# Designing a minibinder against enzyme I

The target was enzyme I of the bacterial PEP-protein phosphotransferase system, possibly a single domain of it. The site comprised its N-terminal strand, the adjacent helix and the loop that follows. The binder, 92 residues long, met these mainly with its first helix and first strand.

Target sequence: MRIMFPMIISVEEVRALRKEIEIYKQELRDEGKAFDESIEIGVMVETPAAATIARHLAKEVDFFSIGTNDLTQYTLAVDRGNDMISHLYQPMSPSVLNLIKQVIDASHAEGKWTGMCGELAGDERATLLLLGMGLDEFSMSAISIPRIKKIIRNTNFEDAKVLAEQALAQPTTDELMTLVNKFIEEKTIC

Starting binder: MEEELSLEEKAEQAIRLALRLFRFVKRSNMGTLDAIIEVGDDVALEIRFYRDPETGKVRARIYAKMPDEDLLSFKEEDVDDDSAILKELLSQ

Modelled complex:
Amino acid sequence: MRIMFPMIISVEEVRALRKEIEIYKQELRDEGKAFDESIEIGVMVETPAAATIARHLAKEVDFFSIGTNDLTQYTLAVDRGNDMISHLYQPMSPSVLNLIKQVIDASHAEGKWTGMCGELAGDERATLLLLGMGLDEFSMSAISIPRIKKIIRNTNFEDAKVLAEQALAQPTTDELMTLVNKFIEEKTIC
Amino acid sequence: MEEELSLEEKAEQAIRLALRLFRFVKRSNMGTLDAIIEVGDDVALEIRFYRDPETGKVRARIYAKMPDEDLLSFKEEDVDDDSAILKELLSQ
Repeated sequence: MRIMFPMIISVEEVRALRKEIEIYKQELRDEGKAFDESIEIGVMVETPAAATIARHLAKEVDFFSIGTNDLTQYTLAVDRGNDMISHLYQPMSPSVLNLIKQVIDASHAEGKWTGMCGELAGDERATLLLLGMGLDEFSMSAISIPRIKKIIRNTNFEDAKVLAEQALAQPTTDELMTLVNKFIEEKTIC
Repeated sequence: MEEELSLEEKAEQAIRLALRLFRFVKRSNMGTLDAIIEVGDDVALEIRFYRDPETGKVRARIYAKMPDEDLLSFKEEDVDDDSAILKELLSQ
């Protein structure tokens, strides 16, 4: 069993919810029912606020999931549904990618893991960067899975790690994307 | 032989946890609580608990995902009776 809390922004809330889950587990034990003793508890990181305190949240949860659609929207202050400004919605921007890297690093520093859901997790170009940044789990629509699995299988992790380091050093989305597109072309990644 | 939970057992465990979270929201000062509960690869509940600003009552919007099922949604306006939520979720 895995439970994830999208709204949580404080360690106190995580602690209160863990207490409730322990009571739930004891109720099942008292009834003699089989259940997963190691219920995984995670937080969805969807805001810059949660991303910036990820090192504290990581001590209290079992995993992170990055909600890329909302994280992009809140980080860039852009409503993706507003046609007047939707062109500013850039999931691959250096600001968004650097927050994603901070969340991944925070989980890994505690021996834990980070997954991702949303449109970015199913994007071919983003897959290379996320793999190189150490993303542990990719959640995507079923139509994207075969394409993303192929990219992961055909990508050397050390090469992706170098690409991610170089890309995160870029000041603009265009410069970052130039590196990614060149990598795809030179490595014959489909 | 595998000792895996049946689909019905997975759903029941997810709903029981959801009801516990509902009671937690009810006795807290929280305005909302969102939760996603996954049991194996085949049962998921997406839940929003919220406090009605006009009445102060806690309500829930629940979407359930199961194999071979369309997305189910449930809304309980009166959440003082935990068994009513359980009955509604299991009756669909």

Every structure and outcome here is a model's prediction, not a laboratory measurement. Each trial was made on, and compared with, the template, meaning the best design up to that point. Residues belong to the binder unless identified as the target's.

## The first strand and N-terminal loop

Trial 1, D34S, left predicted affinity essentially unchanged. Serine lay against target Pro6 as aspartate had, suggesting that this strand position did not need a charge. The template stayed.

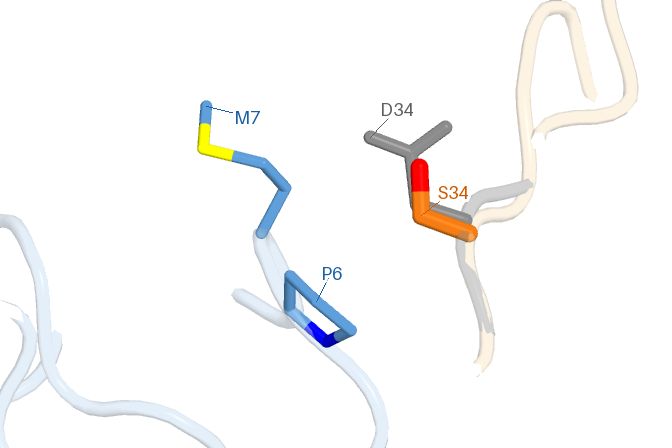
D34S beside target Pro6 and Met7, with the old side chain gray, the new one orange and target residues blue. Only one of the repeated predictions is pictured each time, with dashes for its possible hydrogen bonds; some don't hold up in repeat predictions, and the text doesn't count them.

With E2Y in trial 2, the modelled interface improved. Glu2, in the N-terminal loop, had no stable partner, whereas tyrosine rested on target Phe35 and Asp36. An aromatic ring probably suited this loop better than a carboxylate, even though Glu12 lost its salt bridge to target Lys33. This design became the template.

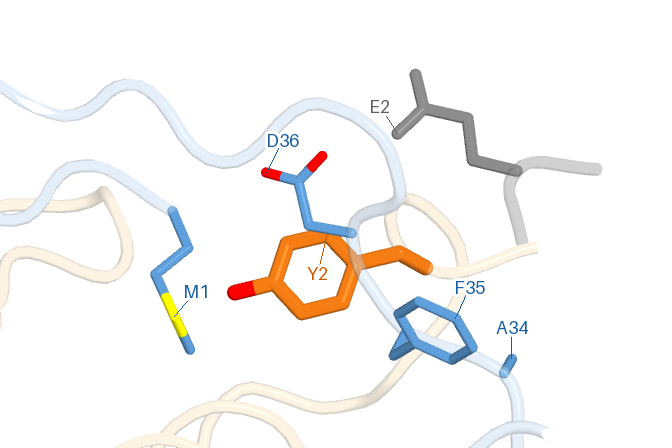
E2Y with target Met1, Ala34, Phe35 and Asp36, the old binder superposed on the new pose.

## The helix-to-helix face

Trial 3 combined R20T/L21W, and predicted affinity was lower. Tryptophan reached well beyond leucine's glancing contacts, settling against target Ile3, Phe5, Leu17, Glu20 and Ile21. Threonine, however, gave up Arg20's salt bridges to target Glu20 and Glu27 and its packing on target Ile23 and Tyr24. Either that loss or the added bulk could have been responsible, and neither replacement was kept.

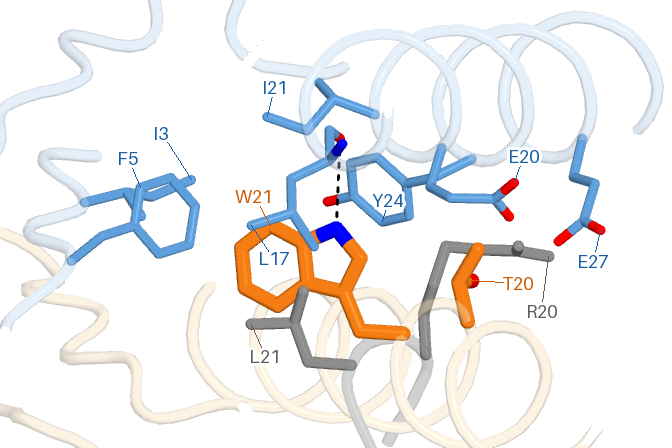
R20T/L21W with target Ile3, Phe5, Leu17, Glu20, Ile21, Tyr24 and Glu27.

L17S/R27E, in trial 4, was far less likely to bind, by the model, which could not place the binder reliably. Leu17 had lain against target Tyr24, and Arg27 had paired with target Glu20. Removing a hydrophobic contact and setting acid against acid were both plausible causes. The pair was discarded.

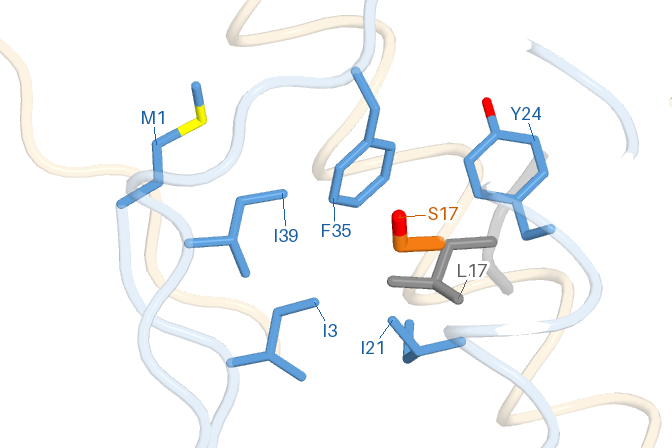
L17S among target Met1, Ile3, Ile21, Tyr24, Phe35 and Ile39.

The predicted effect of L21V/R27L in trial 5 was negative. Valine made closer contact with target Phe5 and Leu17, but leucine at 27 found nothing to replace the salt bridge to target Glu20. Leu33 also came away from target Leu17. The missing charge pair may have mattered, though it was not tested alone, and the template stood.

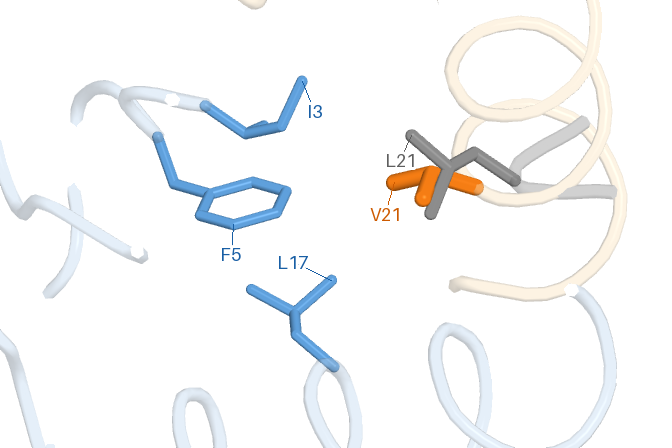
L21V facing target Ile3, Phe5 and Leu17.

In trial 6, R16N/F24R made the modelled interface deteriorate sharply. Arg16 had bridged to target Glu27 and Glu31 while lying along target Tyr24 and Leu28; the shorter asparagine only grazed that tyrosine. Arginine at 24 paired with target Glu20 but lacked Phe24's nonpolar contacts with target Ala16 and Leu17. The binder shifted, and both replacements were dropped.

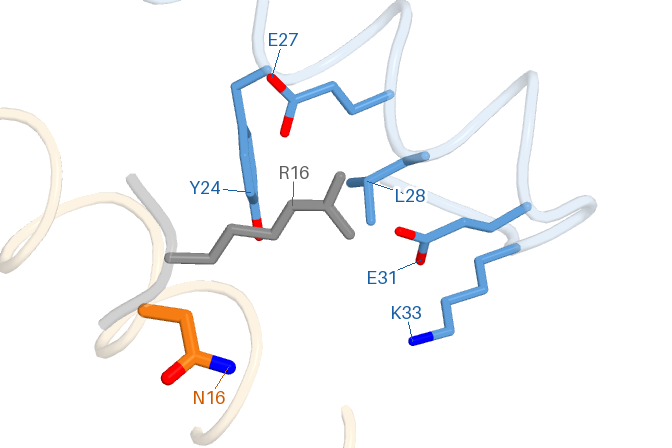
R16N with target Tyr24, Glu27, Leu28, Glu31 and Lys33.

Trial 7 introduced F24Q/A35K, and predicted affinity was much lower. Glutamine hydrogen-bonded to target Glu20 but left target Ala16 and Leu17. On the strand, Ala35 had fitted against target Phe5, which lysine scarcely reached. Both replacements put polar groups at nonpolar contacts, a likely cost, and neither was retained.

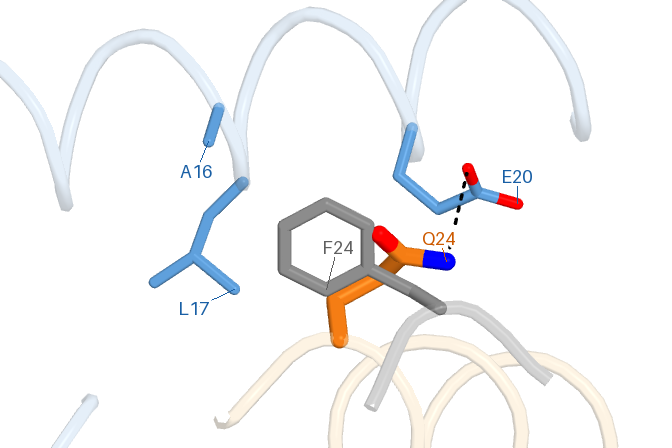
F24Q opposite target Ala16, Leu17 and Glu20.

## The first helix and peripheral positions

For Q13L/P67G in trial 8, predicted affinity was higher. Leucine lost Gln13's hydrogen bond to the backbone of target Ala34, but kept the backbone hydrogen bond to target Tyr24 and the contact with target Phe35, and added target Leu28. Those neighbours would be expected to favor a hydrophobic side chain. Loop position 67 had no lasting target contact either way, so its share was unclear. Both entered the template.

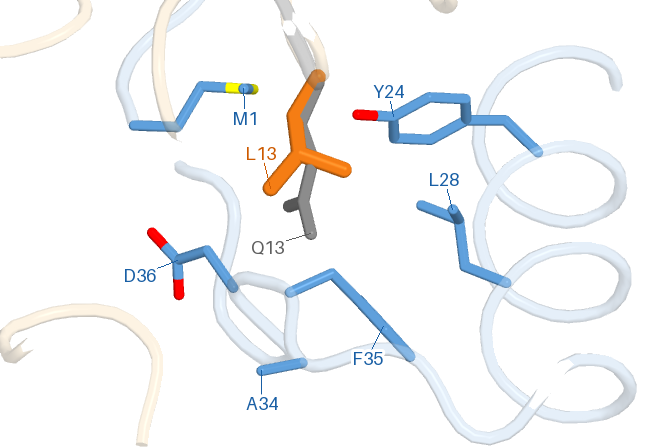
Q13L among target Met1, Tyr24, Leu28, Ala34, Phe35 and Asp36.

Trial 9, A14E/L17I/R20A/F24K, had a strongly negative predicted effect. Glu14 brought its charge near target Asp36, Ala20 lacked arginine's salt bridges, and Lys24 left target Leu17 to pair with target Glu27. In the shifted pose, Ile17 added contacts with target Met1, Leu28 and Phe35, while Leu13 lost target Tyr24 and Leu28. No single cause could be separated, and the set was rejected.

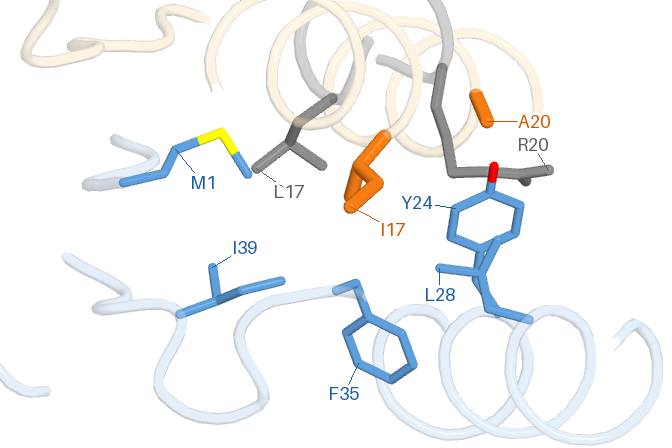
L17I and R20A with target Met1, Tyr24, Leu28, Phe35 and Ile39, the old binder overlaid on the new pose.

A11L/N29G/E38D/K75D, in trial 10, was more likely to bind, by the model. Positions 11, 29 and 75 had no consistent target contact before or after. Asp38 kept the backbone pairing and packing with target Arg2 but lost glutamate's salt bridge to it. The contacts did not explain the gain. All four were carried forward.

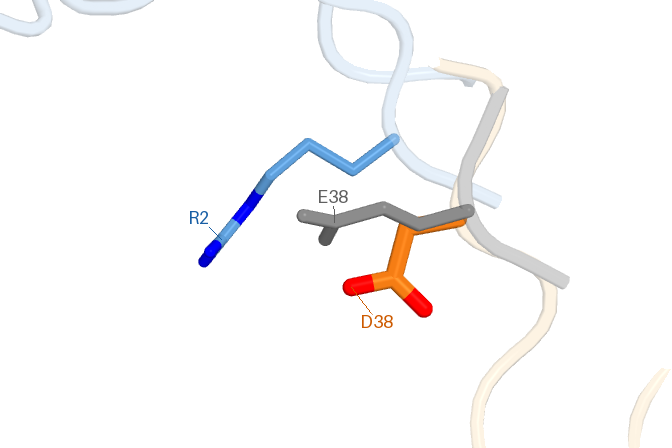
E38D next to target Arg2.

Trial 11 made L13N alone, and the modelled interface deteriorated. Asparagine restored the hydrogen bond to the backbone of target Ala34 but gave up target Leu28 and Phe35, and nearby Arg16 lost its hold on target Tyr24 and Glu27. Taken with the earlier glutamine, this suggested that nonpolar packing was worth more here than the hydrogen bond. Leu13 stayed.

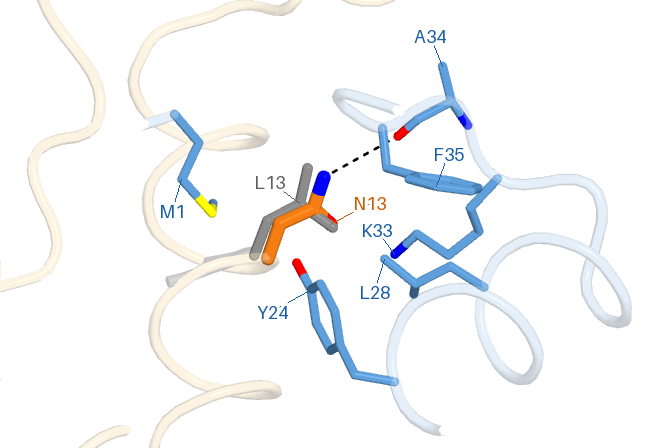
L13N with target Met1, Tyr24, Leu28, Lys33, Ala34 and Phe35.

The predicted effect of R48E in trial 12 was neutral. Neither side chain engaged the target from this position on the second strand, which probably explained why reversing the charge was tolerated. It was not adopted.

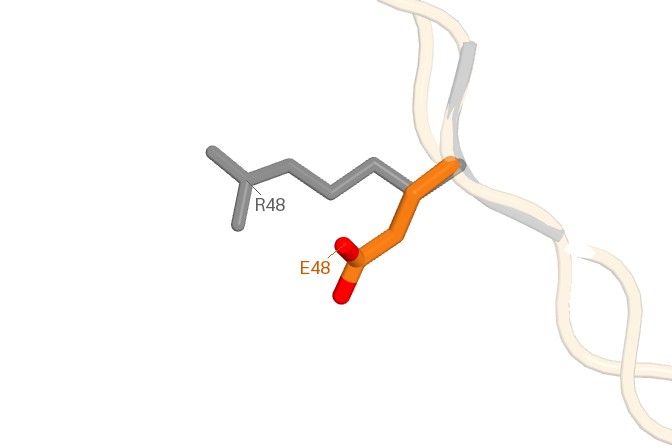
R48E, with no target residue near enough to be drawn.

## Across the helix and strands

With Y2K/R16I/R20Y/D38W in trial 13, predicted affinity was lower. Lysine abandoned Tyr2's contacts with target Met1, Phe35 and Asp36. Ile16 and Tyr20 still lay against the target helix, but could not form the arginines' salt bridges to its glutamates. Trp38 kept the strand pairing and added target Met4, apparently too little to compensate. The template was unchanged.

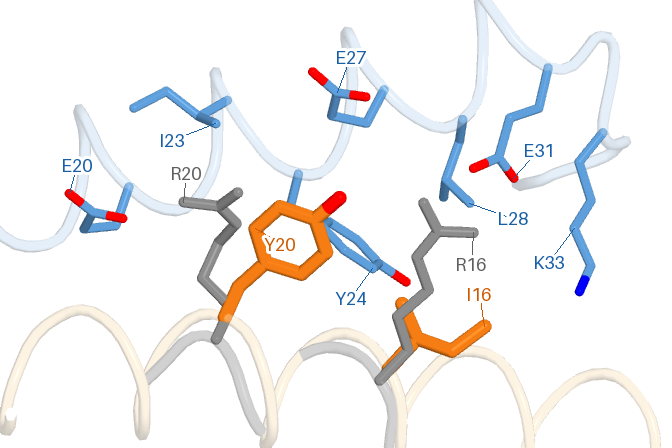
R16I and R20Y along target Glu20, Ile23, Tyr24, Glu27, Leu28, Glu31 and Lys33.

Trial 14, A14W/D38Q, was less likely to bind, by the model. Where Ala14 had only skimmed the target, tryptophan pressed against its Met1, Ile3, Phe35 and Ile39. Meanwhile Arg16 lost target Glu27 and Leu28, and Gln38 retained only its backbone bond to target Arg2. The large ring may have disturbed the helix's seating, though its effect was not isolated. Both were set aside.

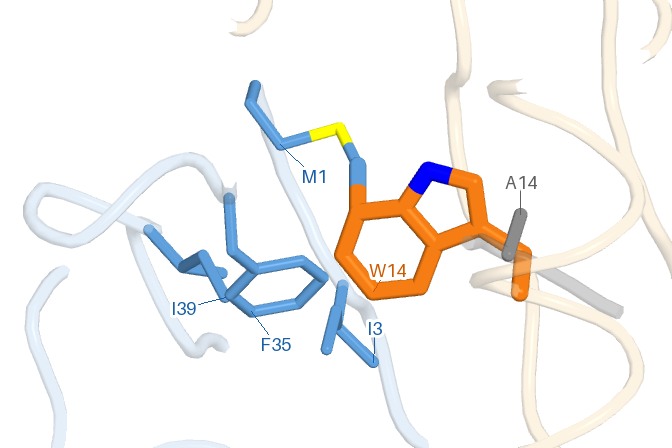
A14W among target Met1, Ile3, Phe35 and Ile39.

F74Y, in trial 15, left the modelled interface about as good as before. This fourth-strand position had no steady contact with the target, with or without the hydroxyl, and Phe74 remained.

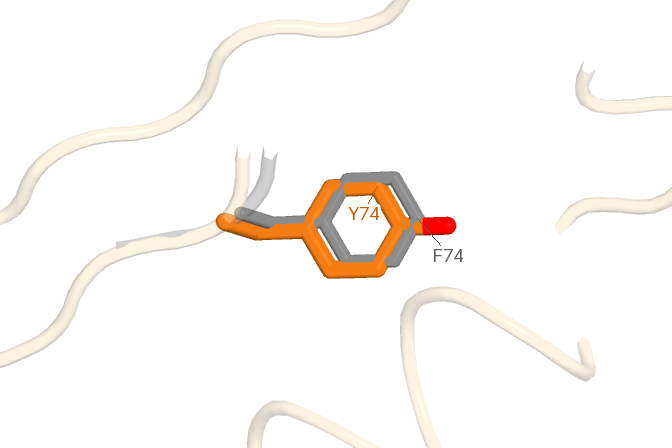
F74Y, with no target residue within drawing range.

For K10F/I37A in trial 16, predicted affinity was far lower. Phe10 lost even lysine's faint contact with target Met1. On the strand, alanine still touched that methionine but no longer reached target Ile3, and Leu13 came away from target Phe35. A gap in the hydrophobic packing was a plausible cause, though Phe10 may have contributed. Neither was kept.

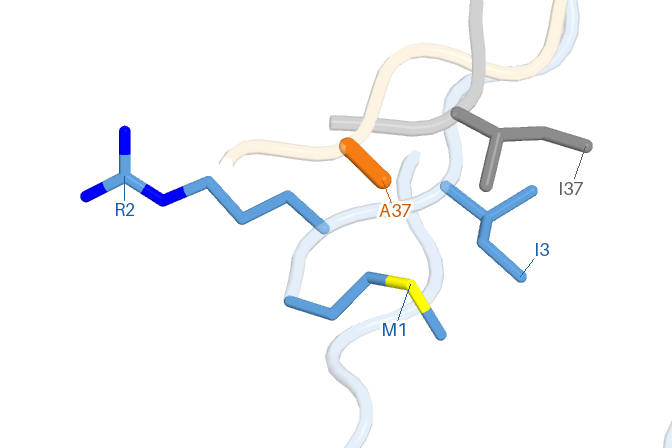
I37A opposite target Met1, Arg2 and Ile3.

Trial 17, L5Y/R20H, had no appreciable predicted effect. Loop residue Tyr5 kept leucine's contact with target Ala34 and added a hydrogen bond to its backbone. His20 preserved arginine's packing and replaced the salt bridges to target Glu20 and Glu27 with hydrogen bonds. Polar bonding to both acids may have sufficed, unless the two replacements offset each other. The template stayed.

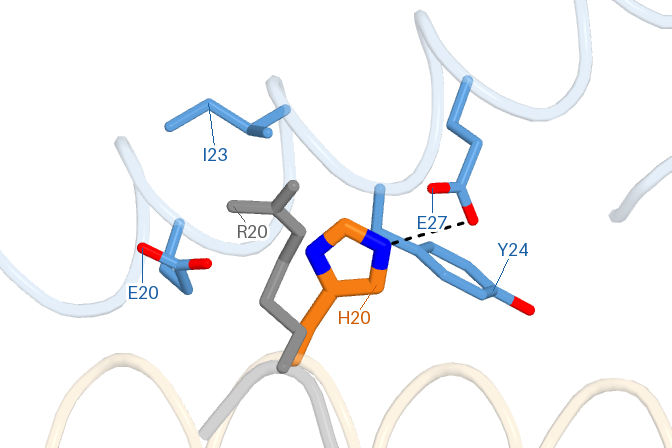
R20H with target Glu20, Ile23, Tyr24 and Glu27.

## The interface as a whole

The best design was that of trial 10, carrying E2Y/A11L/Q13L/N29G/E38D/P67G/K75D. Its predicted affinity was much higher than the starting binder's, and its interface was modelled with confidence.

Final binder: MYEELSLEEKLELAIRLALRLFRFVKRSGMGTLDAIIDVGDDVALEIRFYRDPETGKVRARIYAKMGDEDLLSFDEEDVDDDSAILKELLSQ

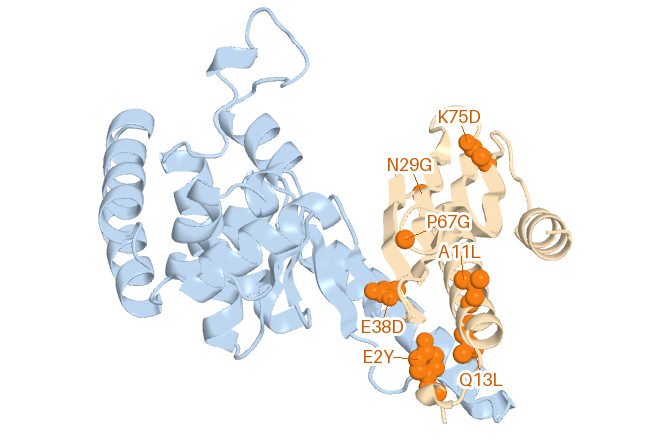
The final complex, with the target pale blue, the binder pale orange and side chains that differ from the start as orange spheres.

The predictions favored an aromatic ring at binder position 2 and leucine at 13, both against target Phe35. These were the preferences supported by single replacements; most others were inferred from combinations.

Along the helix, the favored designs kept hydrophobic Leu17 against target Ile3 and Tyr24, and Phe24 against target Ala16 and Leu17. Arginines at 16, 20 and 27 met target Glu20, Glu27 and Glu31, with histidine a possible substitute at 20. Along the strand, the backbone at 36 and 38 paired with target Met4 and Arg2, while nonpolar Leu33, Ala35 and Ile37 covered target Phe5 and Ile3.

The predictions argued against designs with polar residues at 13, 17 or 24, lysine at 35, alanine at 37, or helix side chains unable to bond with the target's glutamates. Designs with tryptophan at 14 or 21 also fared worse in the model, despite the extra surface it touched.